A lysine on one strand of the target, a Rieske domain-containing protein from Deferribacterales, offers a binder both a hydrocarbon stem to lean on and a positive tip to pair with. The binder here is a nanobody. Every structure and every verdict on binding below comes from computation, not experiment.

Target sequence: MDFIKAAKTEDFENINWKTVKILAKNIGIFKRDDGSFYAMEISCKHQQANLLANGLPKSGSLIKCHRHGWEYDLSTGKCLTHPDGYSDLRFYDLKVENGVIFISASPLPKD

Starting nanobody: QVQLQESGGGLVQAGGSLRLSCAVSGITSSRFSMYWYRQAPGKQRELVAIIYRDDTIYYADSAKGRFTISRDNTKNTVYLQMDNLKPEDTAVYYCNAQRRASQYWGQGTQVTVSS

The predicted pose of the binder on its target:
């Protein structure tokens, strides 16, 4: 699987998430409390609005797109308002090497 | 349900070796990045080693040259071989599995290295 440079670990010295644009997609990169990372698509599938425009939800993992109210569970990527299997946000594989964060060019398989 | 069960800890003299095992059930470990962490009393939990999904490996500086992480997919088990142990390696060692936003922790196994 091909990996591409997405960010640097030093970008997260004072933040625990950021958005990057890669392969014409908005990708969220998140830092866990233990210092590890994961990556997922954060563009609403309806009209590509940035789901994190107003930051992370204060509690829980549910987020609603501000444009047309599509709702997602960020912990699973599932679209709750359109549970058709085609509207879910995808996750990407991630590695850290020499302070550089790489993500896979293809999303992880669906569950 | 997912279980990560560490074993192989114990008391060993400085300079000795231990092999930790992390038996995984409820998930297929090869689909996850697998981590070893350790935590000494009064200290923050620290990363020791990672084996990524594609079997590339990372070691923290404290582990390089002395510790070896490996995976046996036929047994759904991850190992940490620890050689030339020092008293400062004394800690509870934790196995951790990560995929997507999810992670799972084991309960830990105590390693005690006497001087």
């Amino acid at each position: 699987m091909d990996f591409i440079k997405a960010a640097k670990t030093e970008d997260f010295e004072n933040i625990n998430w950021k958005t990057v644009k890669i392969l014409a997609k908005n990708i969220g990169i998140f830092k866990r409390d233990d210092g590890s990372f994961y990556a997922m698509e954060i563009s609403c599938k309806h009209q590509q609005a940035n789901l994190l425009a107003n930051g992370l939800p204060k509690s829980g993992s549910l987020i609603k797109c501000h444009r047309h109210g599509w709702e997602y569970d960020l912990s699973t990527g599932k679209c709750l308002t359109h549970p058709d299997g085609y509207s879910d946000l995808r996750f990407y594989d991630l590695k850290v090497e020499n302070g550089v964060i790489f993500i896979s060019a293809s999303p992880l398989p669906k569950d | 349900q997912v279980q990560l069960q560490e074993s192989g800890g114990g008391l060993v003299q400085a300079g000795g070796s231990l092999r930790l095992s992390c038996a995984v059930s409820g998930i297929t470990s090869s689909r996850f990045s697998m981590y070893w962490y350790r935590q000494a009393p009064g200290k923050q939990r620290e990363l020791v080693a990672i084996i990524y999904r594609d079997d590339t490996i990372y070691y923290a500086d404290s582990a390089k040259g002395r510790f070896t992480i490996s995976r046996d997919n036929t047994k759904n088990t991850v190992y940490l071989q620890m050689d030339n142990l020092k008293p400062e390696d004394t800690a509870v060692y934790y196995c951790n599995a990560q995929r997507r936003a999810s992670q799972y922790w084991g309960q830990g196994t105590q390693v005690t290295v006497s001087s």

Numbering runs sequentially along each chain, with no antibody scheme. The lysine is target Lys95, met by the nanobody's CDR2 loop, while CDR3 reaches target Arg32, Tyr38, Phe91 and Asp111. Each design edits the parent sequence, meaning the best nanobody so far, and is compared with it.

A101E puts an acid in place of a CDR3 alanine that nestles against target Tyr38, Ser75 and Phe91. The edit is predicted to diminish binding. No reliable complex emerges, plausibly because a longer, charged side chain fits poorly beside two aromatic rings.

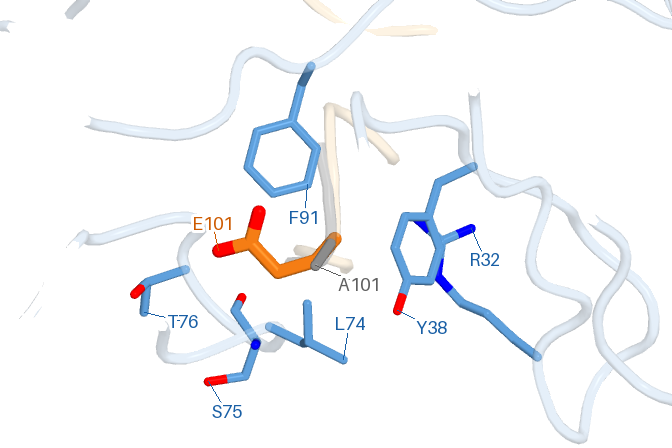
A101E near target Tyr38, Ser75 and Phe91, with the old side chain gray, the new one orange and target residues blue. These views use one predicted model apiece and draw its polar contacts as dashes; the text counts only contacts that most of the models share.

T56D and Y58D add two acids to CDR2, where Thr56 only grazes target Lys95 and Tyr58 has no lasting contact. Predicted affinity rises, and both edits enter the parent sequence. Binder Asp56 forms a salt bridge with the lysine, Asp58 brushes target Val96, and framework Trp105 settles against target Asp34. Charge pairing may help, though neither edit is tested alone.

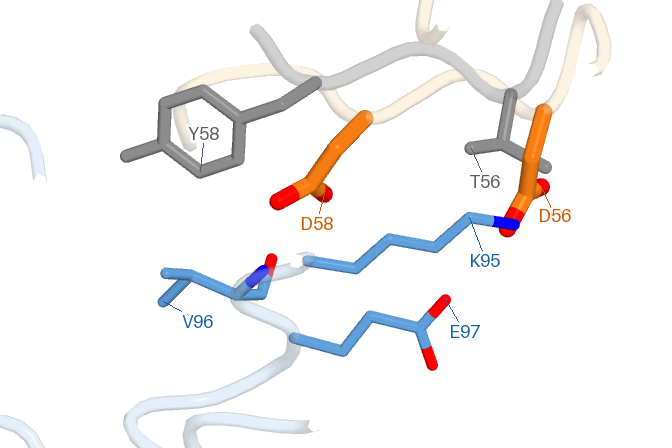
T56D and Y58D beside target Lys95, Val96 and Glu97.

Y35R replaces a CDR1 tyrosine that has no consistent partner on the target. The result is a large predicted gain, and the edit is kept. The arginine only skims target Ser36, while binder Gln98 regains its original packing against target Arg32. These modest changes do not explain so large an effect.

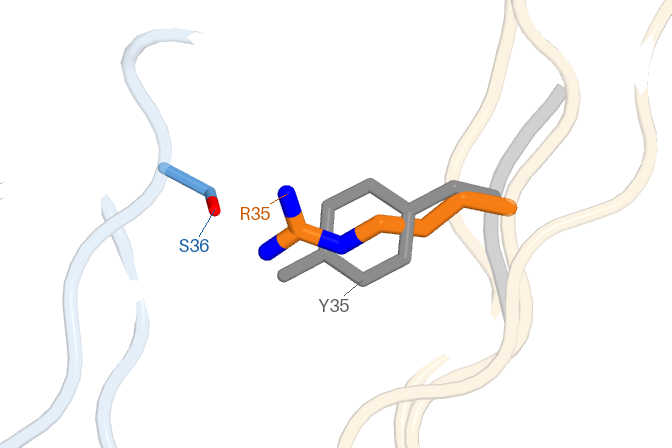
Y35R beside target Ser36.

D54S and D56T remove the two binder acids that pair with target Lys95. This design ranks far lower and cannot be placed confidently on the target. Leaving the lysine without either charged partner is a likely cause, although each edit's share is unknown.

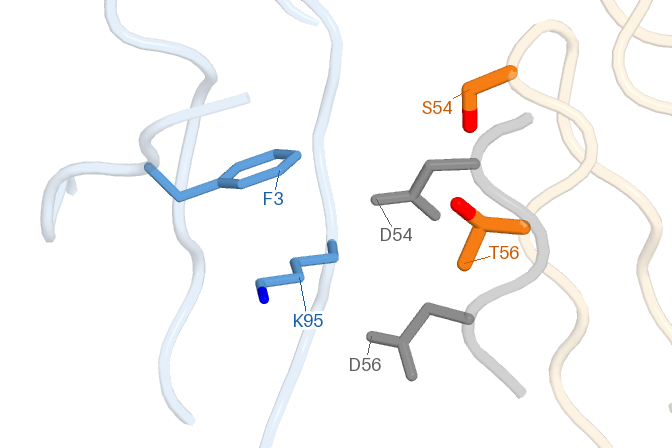
D54S and D56T with target Phe3 and Lys95.

Y52M and A101V alter two loops at once. Binder Tyr52 lies against target Lys95 and hydrogen-bonds to the backbone of target Val96, while binder Ala101 occupies the aromatic niche. Predicted affinity falls sharply, and the binding arrangement becomes uncertain. Methionine lacks the ring and hydroxyl, and valine adds branching, so either could be responsible.

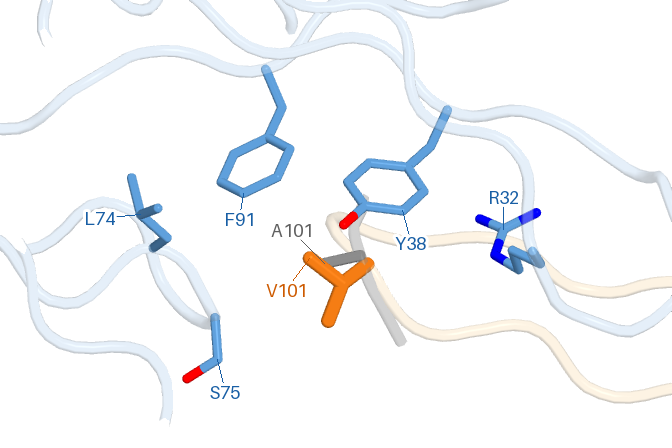
A101V near target Tyr38, Ser75 and Phe91.

A101W on its own exchanges the methyl group touching target Tyr38, Ser75 and Phe91 for an indole. A large predicted loss follows, with no dependable model of the complex. Aromatic neighbours can welcome another ring, but this niche probably has too little room.

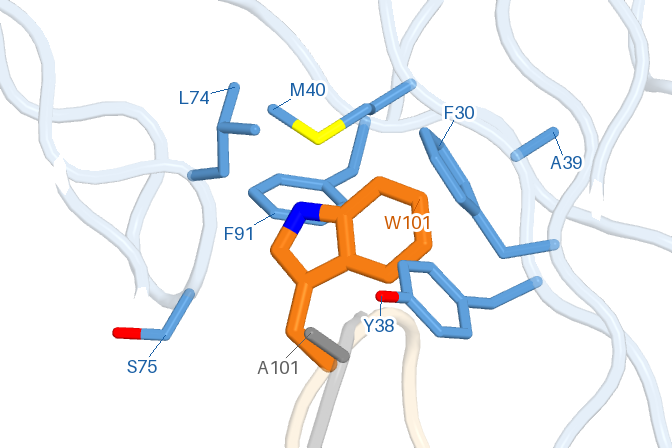
A101W laid onto the earlier design's pose, near target Phe30, Tyr38, Leu74 and Phe91.

Q98Y replaces a CDR3 glutamine that hydrogen-bonds to target Arg32 and Ser36 and rests against that arginine. It is predicted to diminish binding greatly. The new contacts cannot be read with confidence, but a rigid phenol presumably cannot copy a flexible amide that both donates and accepts hydrogen bonds.

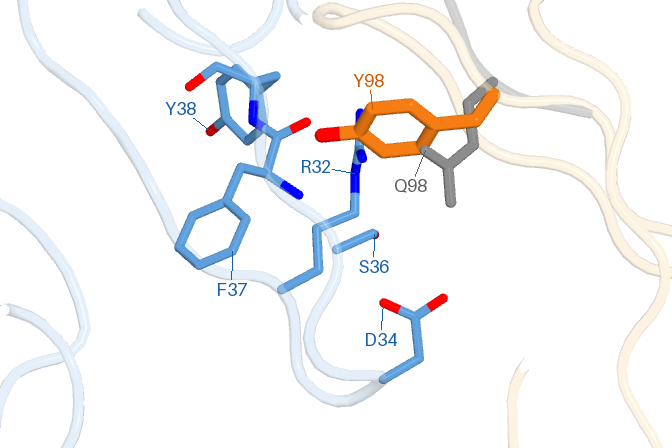
Q98Y overlaid on the earlier design's pose, with target Arg32, Asp34 and Ser36.

R100V shortens a CDR3 arginine with four target partners. Its backbone hydrogen-bonds to Arg32, and its side chain bonds to the Thr76 backbone, lies on Phe91 and forms a salt bridge with Asp111. The design ranks much lower and finds no convincing placement. Valine probably lacks both the reach and the charge for this job.

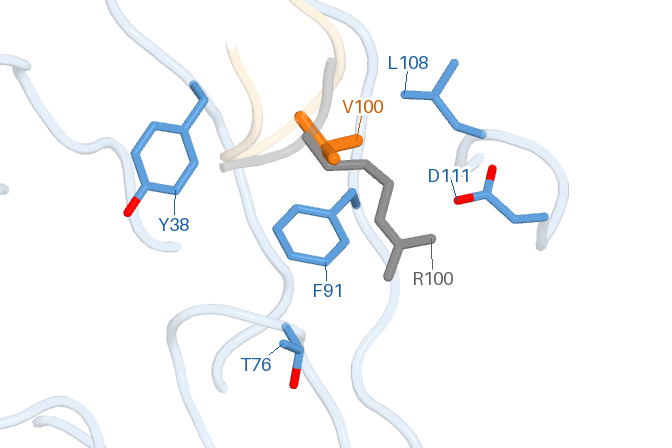
R100V among target Thr76, Phe91, Leu108 and Asp111.

Y52D and D58S shift an acid within CDR2, replacing the tyrosine that contacts target Lys95 and Val96 and the aspartate that brushes Val96. Predicted affinity falls steeply. Neither new residue holds a contact, binder Arg53 loses target Asp93 and Leu108, and binder Asp54 loses its salt bridge to the lysine. The tyrosine may help seat the whole loop, though the paired edit leaves that open.

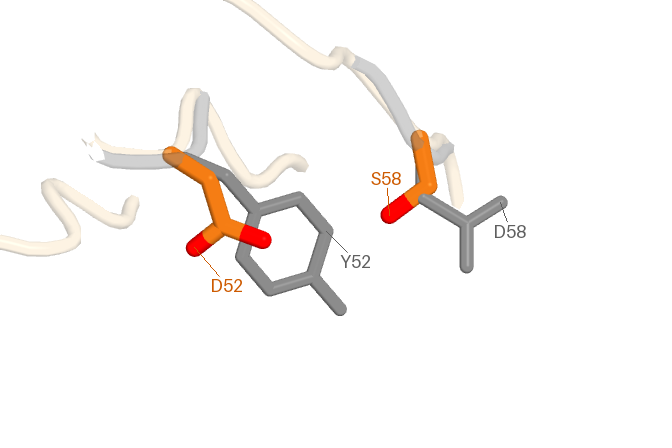
Y52D and D58S, with the old binder laid onto the new pose and no target residue close enough to draw.

D56N neutralizes an acid paired with target Lys95, and S102G trims a serine in faint contact with target Arg32. Together they bring a large predicted loss. Binder Asn56 only grazes target Lys95 and Glu97, and Gly102 keeps the faint arginine contact. A looser hold on the lysine or a floppier CDR3 could be the cause.

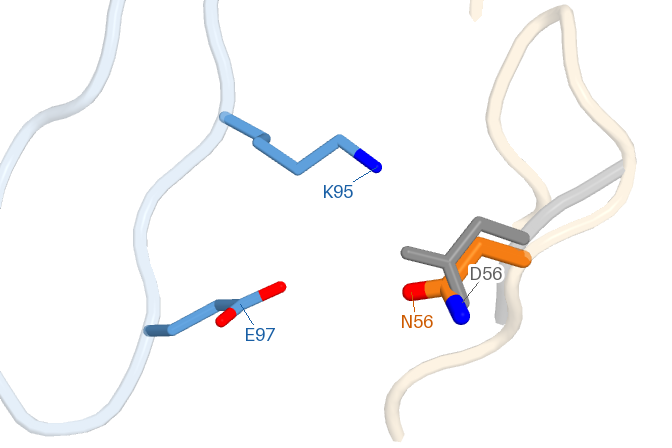
D56N beside target Lys95 and Glu97.

R100I and A101S change adjacent CDR3 residues, the arginine spanning target Thr76, Phe91 and Asp111 and the alanine beside target Tyr38. The pair is predicted to diminish binding severely, and no trustworthy complex results. Isoleucine cannot make arginine's polar side-chain contacts, and serine's hydroxyl may be unwelcome in the niche.

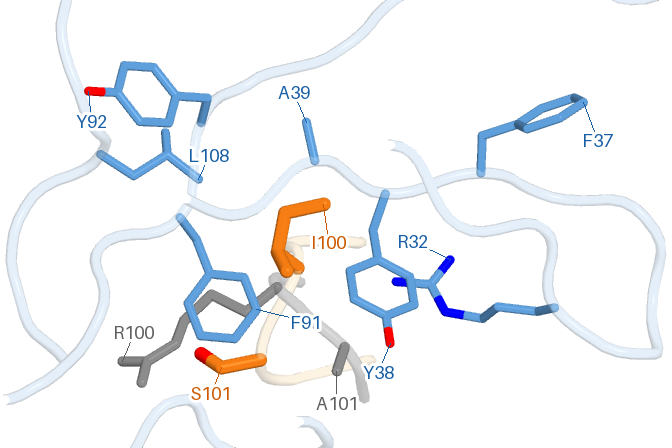
R100I and A101S near target Arg32, Tyr38, Phe91 and Leu108.

R100H puts an imidazole where that arginine meets target Arg32, Thr76, Phe91 and Asp111. The design ranks far lower than the parent sequence. Histidine keeps the backbone bond to target Arg32 and contacts target Phe91 and Leu108, but the Thr76 and Asp111 links vanish, and binder Ala101 slips off Phe91. Packing alone appears insufficient here.

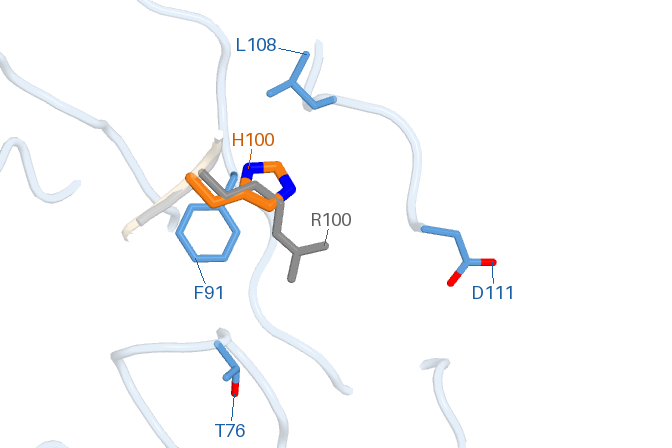
R100H with target Thr76, Phe91, Leu108 and Asp111.

Q103E gives a negative charge to a CDR3 residue resting against target Arg32. Predicted affinity falls a long way, leaving no credible docking. A salt bridge might seem available, but target Asp34 is also nearby and could repel the glutamate.

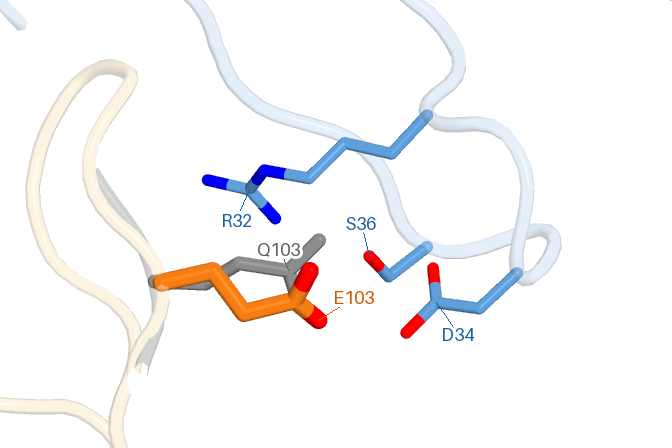
Q103E near target Arg32, Asp34 and Ser36.

S29L in CDR1 and D55G in CDR2 replace residues with no persistent target contact. They are predicted to boost binding, and both join the parent sequence. Neither new residue engages the target steadily, so contacts do not explain the gain. An effect on loop shape is possible.

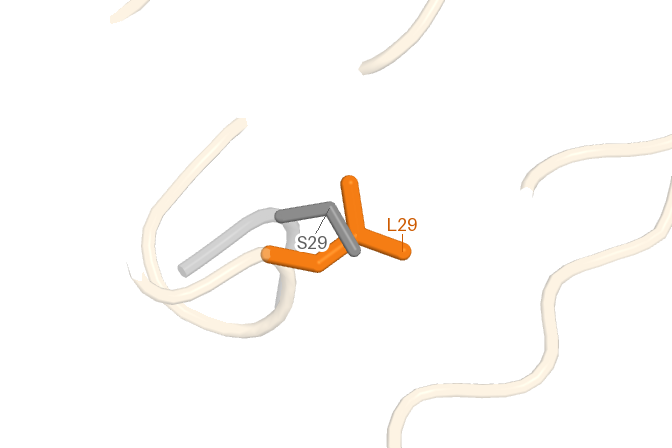
S29L, with no target residue near enough to draw.

Y52Q and A101H replace the tyrosine at target Lys95 and Val96 and the alanine at target Tyr38, Ser75 and Phe91. The predicted loss is large, and the complex is poorly defined. Lost ring packing in CDR2 and crowding in CDR3 are both reasonable suspects.

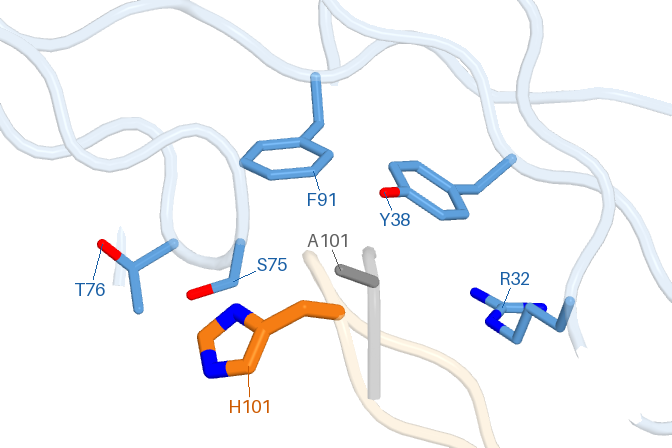
A101H beside target Tyr38, Ser75 and Phe91.

D56T and I57L edit neighbours in CDR2, where Asp56 now packs and pairs with target Lys95 and Ile57 has no regular partner. Predicted affinity is essentially unchanged, and the parent sequence stays. Binder Thr56 hydrogen-bonds to the lysine, while binder Arg100 trades the backbone of target Thr76 for that of Pro109 and adds packing against target Asp111. The salt bridge at position 56 thus seems replaceable, at least with binder Asp54 present.

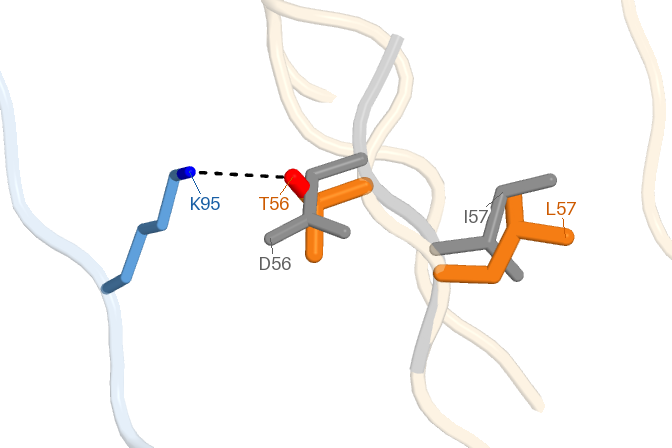
D56T and I57L next to target Lys95.

Y52F removes the hydroxyl from the tyrosine bonded to target Val96, and R99M removes a CDR3 charge paired with target Asp111. This design ranks much lower, without a reliable bound arrangement. Both edits keep bulk while giving up polarity, which suggests that at least one of those polar contacts matters.

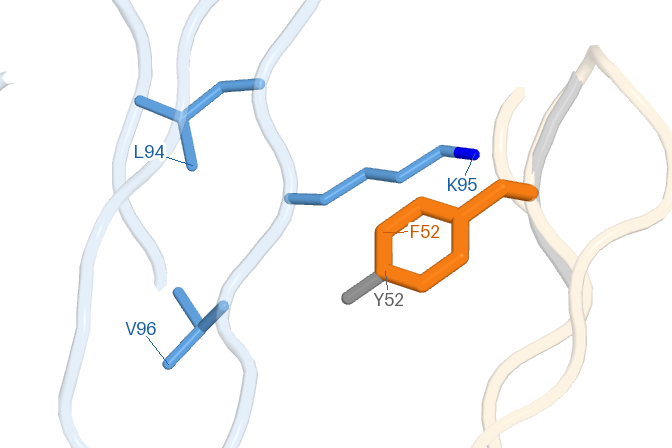
Y52F superimposed on the earlier design's pose, with target Leu94, Lys95 and Val96.

R53D reverses the charge of a residue that pairs with target Asp93 and leans on target Leu108, while A101F enlarges the alanine in the aromatic niche. Predicted affinity falls heavily, and no clear placement is found. Repulsion between acids, crowding by the new ring, or both could account for it.

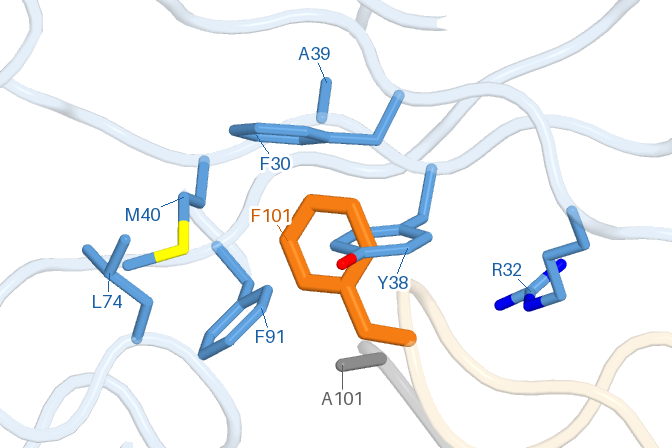
A101F laid onto the earlier design's pose, among target Phe30, Tyr38, Leu74 and Phe91.

The best design overall carries S29L, Y35R, D55G, T56D and Y58D. It ranks far higher than the starting nanobody, and its interface is predicted with confidence.

Final nanobody: QVQLQESGGGLVQAGGSLRLSCAVSGITLSRFSMRWYRQAPGKQRELVAIIYRDGDIDYADSAKGRFTISRDNTKNTVYLQMDNLKPEDTAVYYCNAQRRASQYWGQGTQVTVSS

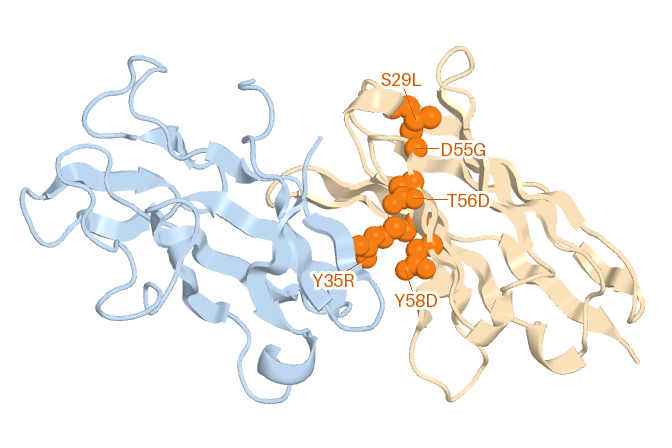
The whole final complex, with the target pale blue, the binder pale orange and side chains that differ from the start as orange spheres.

The predictions favor a CDR2 that surrounds target Lys95 with tyrosine at 52, an acid at 54, and aspartate or possibly threonine at 56, while Arg53 pairs with target Asp93. These preferences rest on contacts and paired edits. Single edits give firmer support in CDR3, favoring neutral glutamines at 98 and 103 against target Arg32, a long, positive Arg100 across target Phe91 and Asp111, and tiny Ala101 in the aromatic niche.

Binder Arg99 adds another salt bridge to target Asp111, and framework Tyr37 and Trp105 meet target Asp34. Binder Arg35 and the Leu29 and Gly55 pair are also favored, despite little direct contact. The predictions argue against bulk or charge at 101, shorter side chains at 100, tyrosine at 98, an acid at 103, and combinations that replace binder Tyr52 or strip both acids from around the target's lysine.